# Fitting a minibinder to the strands of a CBM2 domain-containing protein

A surface built from β-strands poses two chemical problems at once: backbone groups need hydrogen-bond partners, and the side chains between them need neighbors of matching size and polarity. Here that surface belongs to a CBM2 domain-containing protein from an Actinomycetota bacterium, and the binder is an 82-residue miniprotein with two strands and two helices.

Target: MNSAPGQPIAMGLNTSVSTRQVSIVDGTKVKVGVSGSYNINFSAQLLHTSNDATSVDIWLRVNGSDVPASNTQLNFSKKDERYIAAWNFMVDLQANDYVQLMWFSNEPTMRLAYSGPGIAPVRPAVPSLIVTINQVG

Starting binder: SYFMALIQNDGGGNLTLSAFETDDPEEMEAKQEEVIALWEALLAEARRQGLSRRAQRQVRRFIRSERRILARVRREIRRLRQ

Co-folded model of the target and the binder:
Amino acid sequence: MNSAPGQPIAMGLNTSVSTRQVSIVDGTKVKVGVSGSYNINFSAQLLHTSNDATSVDIWLRVNGSDVPASNTQLNFSKKDERYIAAWNFMVDLQANDYVQLMWFSNEPTMRLAYSGPGIAPVRPAVPSLIVTINQVG
Amino acid sequence: SYFMALIQNDGGGNLTLSAFETDDPEEMEAKQEEVIALWEALLAEARRQGLSRRAQRQVRRFIRSERRILARVRREIRRLRQ
């Protein structure tokens, strides 16, 4: 879903492919099948669509528990203000652990925004959310 | 080494994560190229719009990391073909 929640919620994910080693569970949980150290890179295209000042919080949850000190808060004040949130999380996971990328805004019109293909110049679409997960250890 | 990449692209407002796992290095090469292209598209759009220089630096770091993985996969392919 592209609209910000009125309470903390995991970003919604449509399942496409599931493997034994990495799967999507309950539409928001990324479950790993192999214990290890993982790097999670993400970007979220945020679009502020109201004139009201607001903030967006983005953080990581592992197995239903918020990861301490993982929250970053972004502030918005102008209508149509766009921001790309991009950073990474390093986390140790056991087999069958799951992670969720959490977000919250008190402004219900805050959006994760898709950018369609461009024509001046021609350019590819940009997804509203990109997440990659690599085992690094 | 496994590549576990989750990529979302949806023109209709739906987000899709794809889980990817393979033992075939040629399949891994193709996926790495796809993931790199996705990050490059994001970087190009951010630069065009003048958005968040901090995010641009982070995405460039992601691309370098993915390229190192790709180089390792390509070396493995060459080794196996010998």

All structures and effects here are model predictions, untested by experiment. Every swap is in the binder, and target residues are labelled as such. Each variant is compared with the reference, the best design so far, which changes only when a variant beats it.

## The first helix and second strand

Problem: L38, in the first helix, rests on target P127. Does L38Y undermine the reference's predicted binding?

Solution: Yes, it does, and no reliable binding pose emerges. Tyrosine may be too bulky or polar for this spot.

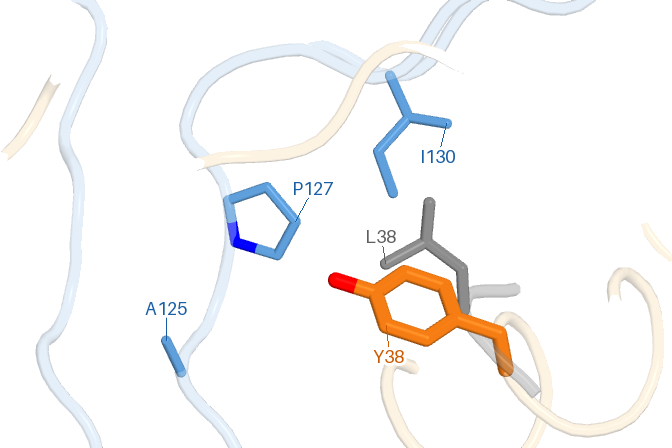
L38Y near target A125, P127 and I130, with the old side chain gray, the new one orange and target residues blue. In every panel, a dashed line is a polar contact in that particular model; some don't hold up in repeat predictions, and the text doesn't count them.

Problem: A19, in the second strand, pairs its backbone with target V17 and touches target V22. Is A19T harmful or helpful?

Solution: Neither, apparently. Threonine still meets both residues, suggesting room for a small branched side chain.

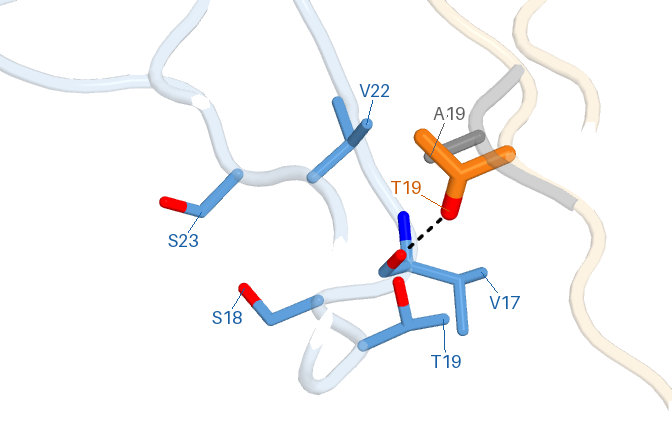
A19T beside target V17, T19 and V22.

Problem: L17, on the same strand, packs against target L13 and I24 and pairs with target N14. Imagine a binder differing only by L17N. How would its affinity compare?

Solution: Predicted affinity is lower, and the pose becomes uncertain. A polar amide probably suits these hydrocarbon neighbors poorly.

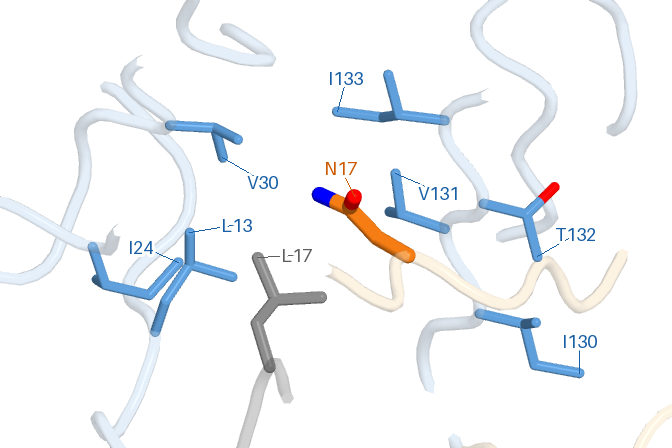
L17N overlaid on the reference pose, near target L13, I24 and V30.

Problem: Strand residue S18 grazes target S16 and V17, while helix residue A41 grazes target P124, A125 and V126. True or false: S18Q/A41S costs some binding.

Solution: False; predicted binding is retained. Both new side chains stay peripheral, which may explain the tolerance.

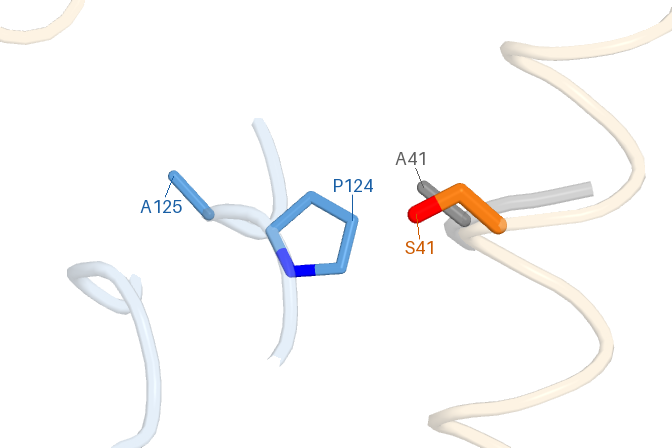
A41S beside target P124 and A125.

## The first strand and the helical face

Problem: F3, in the first strand, touches target N134, and A55, in the second helix, touches target I84. Could F3L/A55Q boost binding?

Solution: Yes, the model favors it, and it becomes the reference. L3 nestles against target Q21, V22 and Y38 and pairs with the backbone of target Q135, while Q55 meets target Y83. Better strand seating is plausible, but neither swap is tested alone.

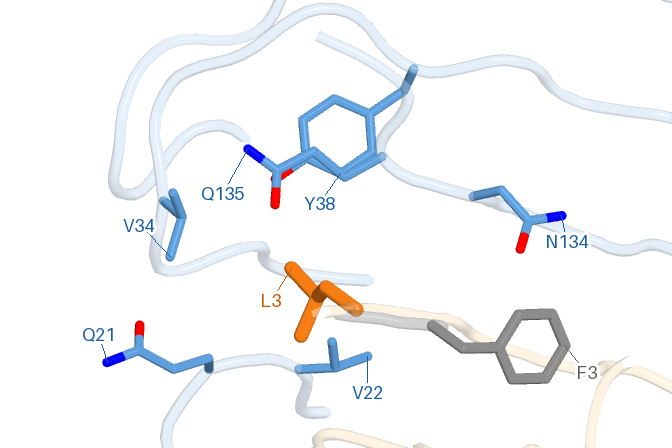
F3L among target Q21, V22, Y38 and Q135.

Problem: A5, in the first strand, pairs with and touches target I133. S65, in the second helix, brushes target N39 and N41. Is A5F/S65L expected to enhance or reduce affinity?

Solution: It is expected to reduce it greatly. F5 reaches target V22, V30 and V32, and L65 only grazes target N41, but L3 loses its backbone pairing. The ring may wedge the strands apart, though L65 could also contribute.

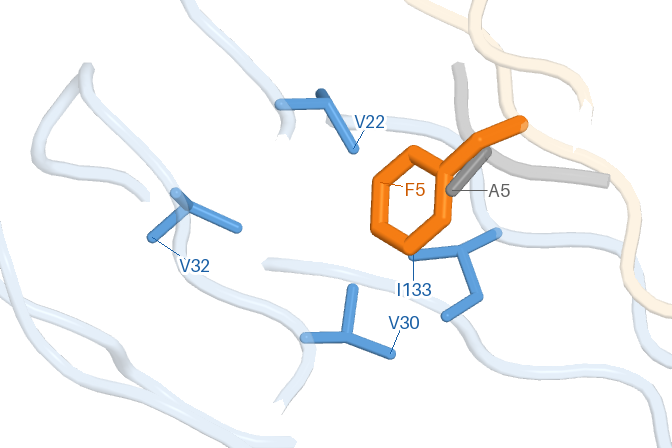
A5F among target V22, V30, V32 and I133.

Problem: R48, in the first helix, lies against target R123, another positive charge. Does R48F undermine predicted binding?

Solution: Yes, despite removing the like-charge pairing. F48 still touches target R123, while L3 and L17 lose backbone bonds elsewhere. The local contacts do not explain the loss.

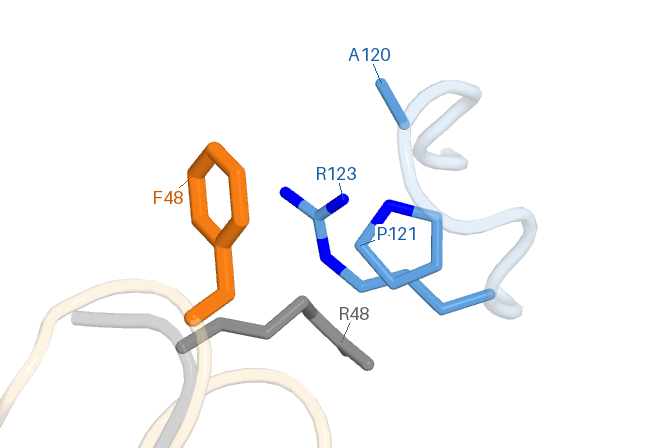
R48F near target A120, P121 and R123.

Problem: In the second helix, S65 skims target N39 and N41, and I69 rests on target N134. Is S65Q/I69V harmful or helpful?

Solution: Harmful, the model suggests. Q65 hydrogen-bonds to target N41, but V69 makes no lasting contact. Lost reach at 69 may outweigh the new bond.

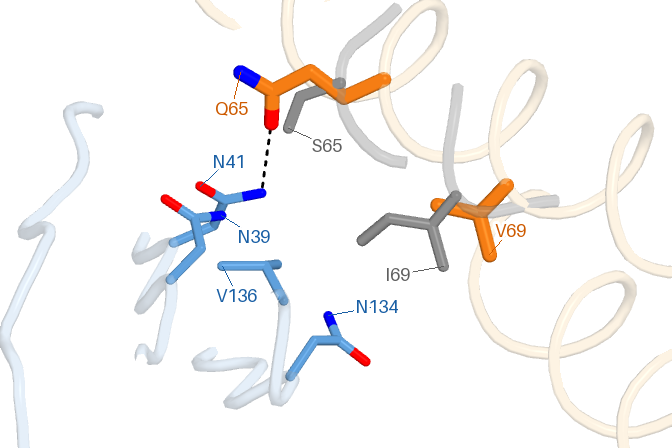
S65Q/I69V near target N39, N41, N134 and V136.

## Strand contacts and their surroundings

Problem: E21, in the second strand, hydrogen-bonds to target T19 and touches target Q21. How would affinity compare with E21K alone?

Solution: Predicted affinity is far lower, with no dependable pose. Lysine cannot accept a hydrogen bond as glutamate does, which probably removes an anchor.

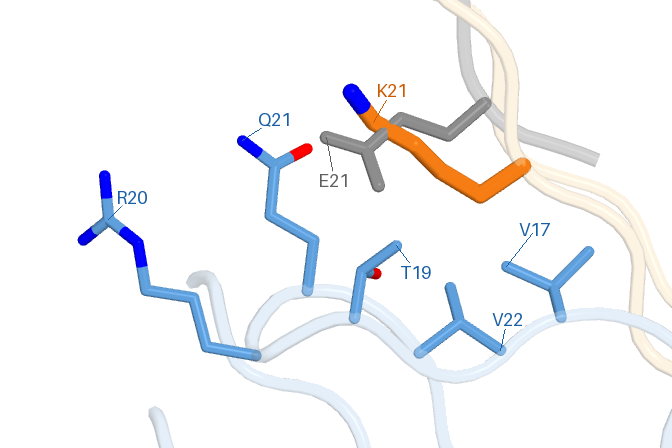
E21K near target T19, R20 and Q21.

Problem: Q8, in the first strand, touches target P127. E66, in the second helix, hydrogen-bonds to target N41 and T132. True or false: Q8M/E66S costs some binding.

Solution: True, predicted binding falls. M8 only skims target P127 and L129, and S66 loses steady contact. Serine is probably too short for glutamate's bonds, though either swap could be responsible.

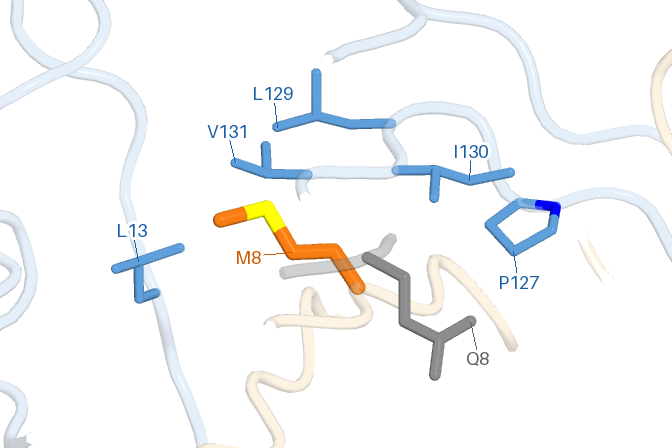
Q8M near target P127 and L129.

Problem: E21 bonds to target T19, while R54, in the second helix, has no persistent partner. Could E21K/R54M boost binding?

Solution: No, predicted binding drops sharply, without a reliable pose. E21K does this alone, so little can be learned about M54.

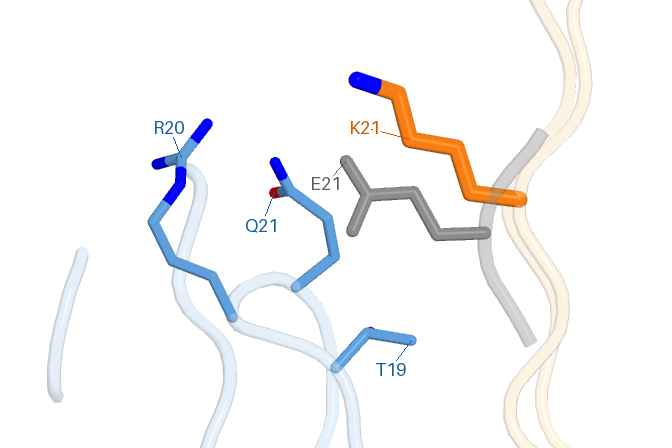
E21K, from E21K/R54M, beside target T19, R20 and Q21.

Problem: L3 contacts target Q21, V22, Y38 and Q135, and E21 contacts target T19 and Q21. Is L3M/E21L expected to enhance or reduce affinity?

Solution: It is expected to reduce it severely, leaving the pose uncertain. Leucine, like lysine, lacks glutamate's hydrogen-bond acceptors, though M3 may add to the damage.

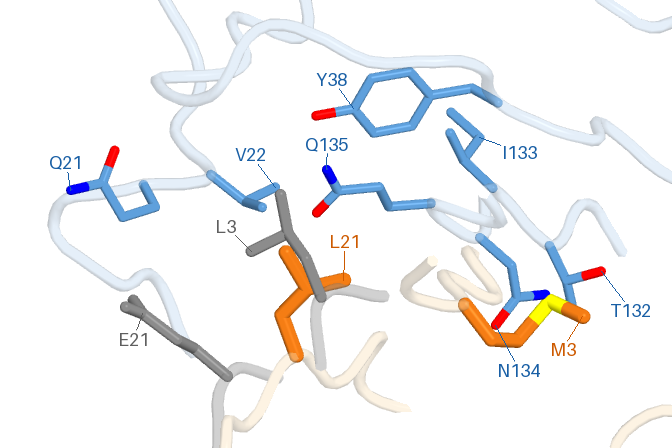
L3M/E21L overlaid on the reference pose, near target Q21, V22, Y38 and Q135.

Problem: Q8 lies against target P127. Does Q8T undermine the reference's predicted binding?

Solution: No, it builds on it and becomes the reference. T8 keeps that contact, and neighboring N9 gains a backbone bond to target S128. Threonine's β-branch favors extended backbones and may steady the strand.

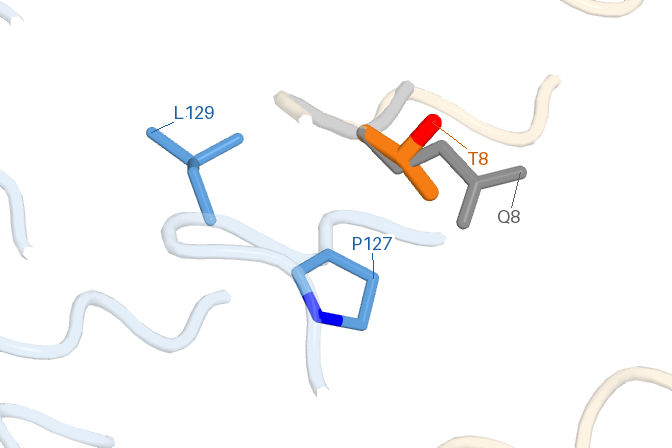
Q8T beside target P127 and L129.

Problem: N9, in the first strand, pairs with the backbone of target S128 and L129, and its side chain bonds to target S128. Is N9L harmful or helpful?

Solution: Helpful in the model, so it is carried forward. L9 keeps the backbone pairing and packs against target M1, L112 and L129. Burying hydrophobic surface probably repays the lost polar bond.

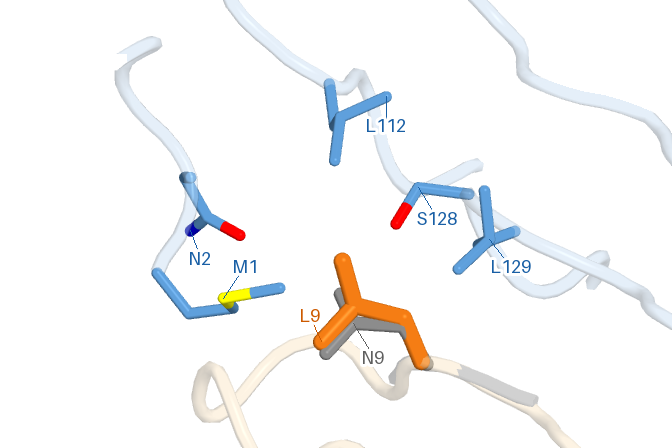
N9L among target M1, L112, S128 and L129.

Problem: M4, in the first strand, touches target N134. L51, in the loop between the helices, touches target R82 and I84. How would affinity compare after M4L/L51V?

Solution: Predicted affinity is higher, making this the reference. L4 only brushes target T132 through N134, V51 keeps target I84, and binder Q49 gains a hydrogen bond to target Q45. The shorter loop residue may let the helix settle, but the swaps cannot be credited separately.

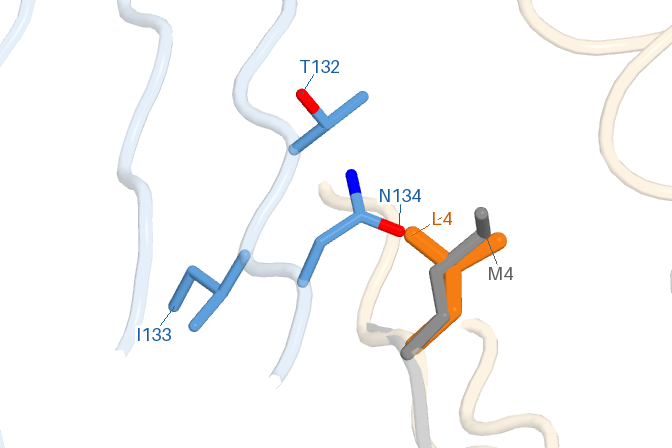
M4L beside target T132, I133 and N134.

## The second helix

Problem: Q58 lightly touches target A86, as R72 does target V136. True or false: Q58I/R72I costs some binding.

Solution: True, according to the model. I58 packs against target A86, but I72 has no steady partner, and Q49 and E66 each lose a hydrogen bond. Two β-branched residues may suit the helix poorly.

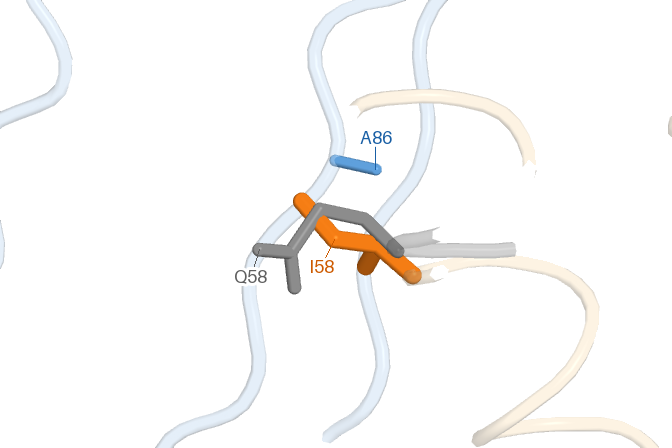
Q58I beside target A86.

Problem: F62 covers target N41, F42 and A86 through N88. Could F62Q boost binding?

Solution: No, predicted binding stays about level, so F62 remains. Q62 keeps much of the packing and hydrogen-bonds to the backbone of target F42 and W87, perhaps compensating for the lost ring.

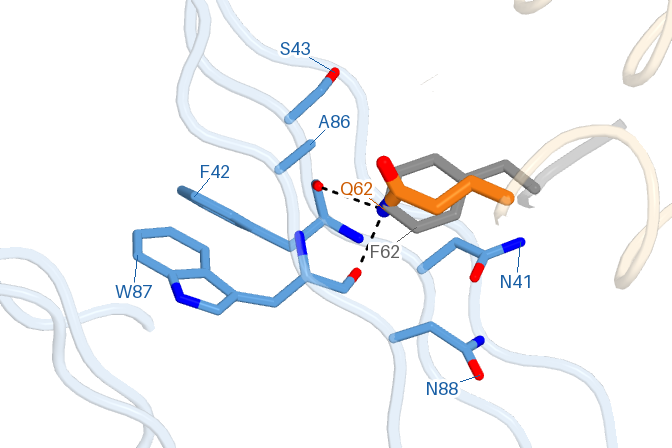
F62Q near target N41, F42, A86 and W87.

## What this target wants

The best design carries F3L/M4L/Q8T/N9L/L51V/A55Q. Its modelled interface is confident, and it is predicted to bind far better than the start.

Final binder: SYLLALITLDGGGNLTLSAFETDDPEEMEAKQEEVIALWEALLAEARRQGVSRRQQRQVRRFIRSERRILARVRREIRRLRQ

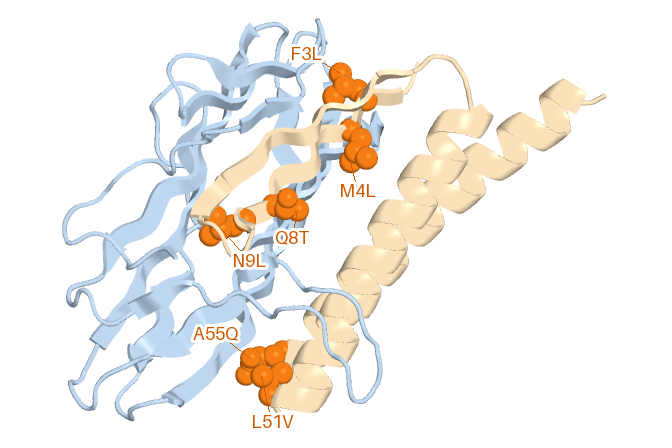
The final complex, with the target pale blue, the binder pale orange and changed side chains as orange spheres.

The predictions favor two binder strands paired with the target's backbone and supported by aliphatic side chains: L9 against target L112 and L129, L17 against target I24, and probably L3 and a small residue at 5. They also favor threonine at 8 and glutamate at 21, bonded to target T19.

On the helices, they favor leucine at 38 by target P127 and arginine over phenylalanine at 48, while 62 accepts phenylalanine or glutamine. W39 and L42 pack against target I130 throughout the comparison of start and final design, but are never swapped. Paired swaps tentatively support keeping E66 and I69 long enough to reach the target's strands.

The changes to avoid are losing the carboxylate at 21, putting an amide at 17, and introducing aromatic bulk at 38 or, less certainly, at 5.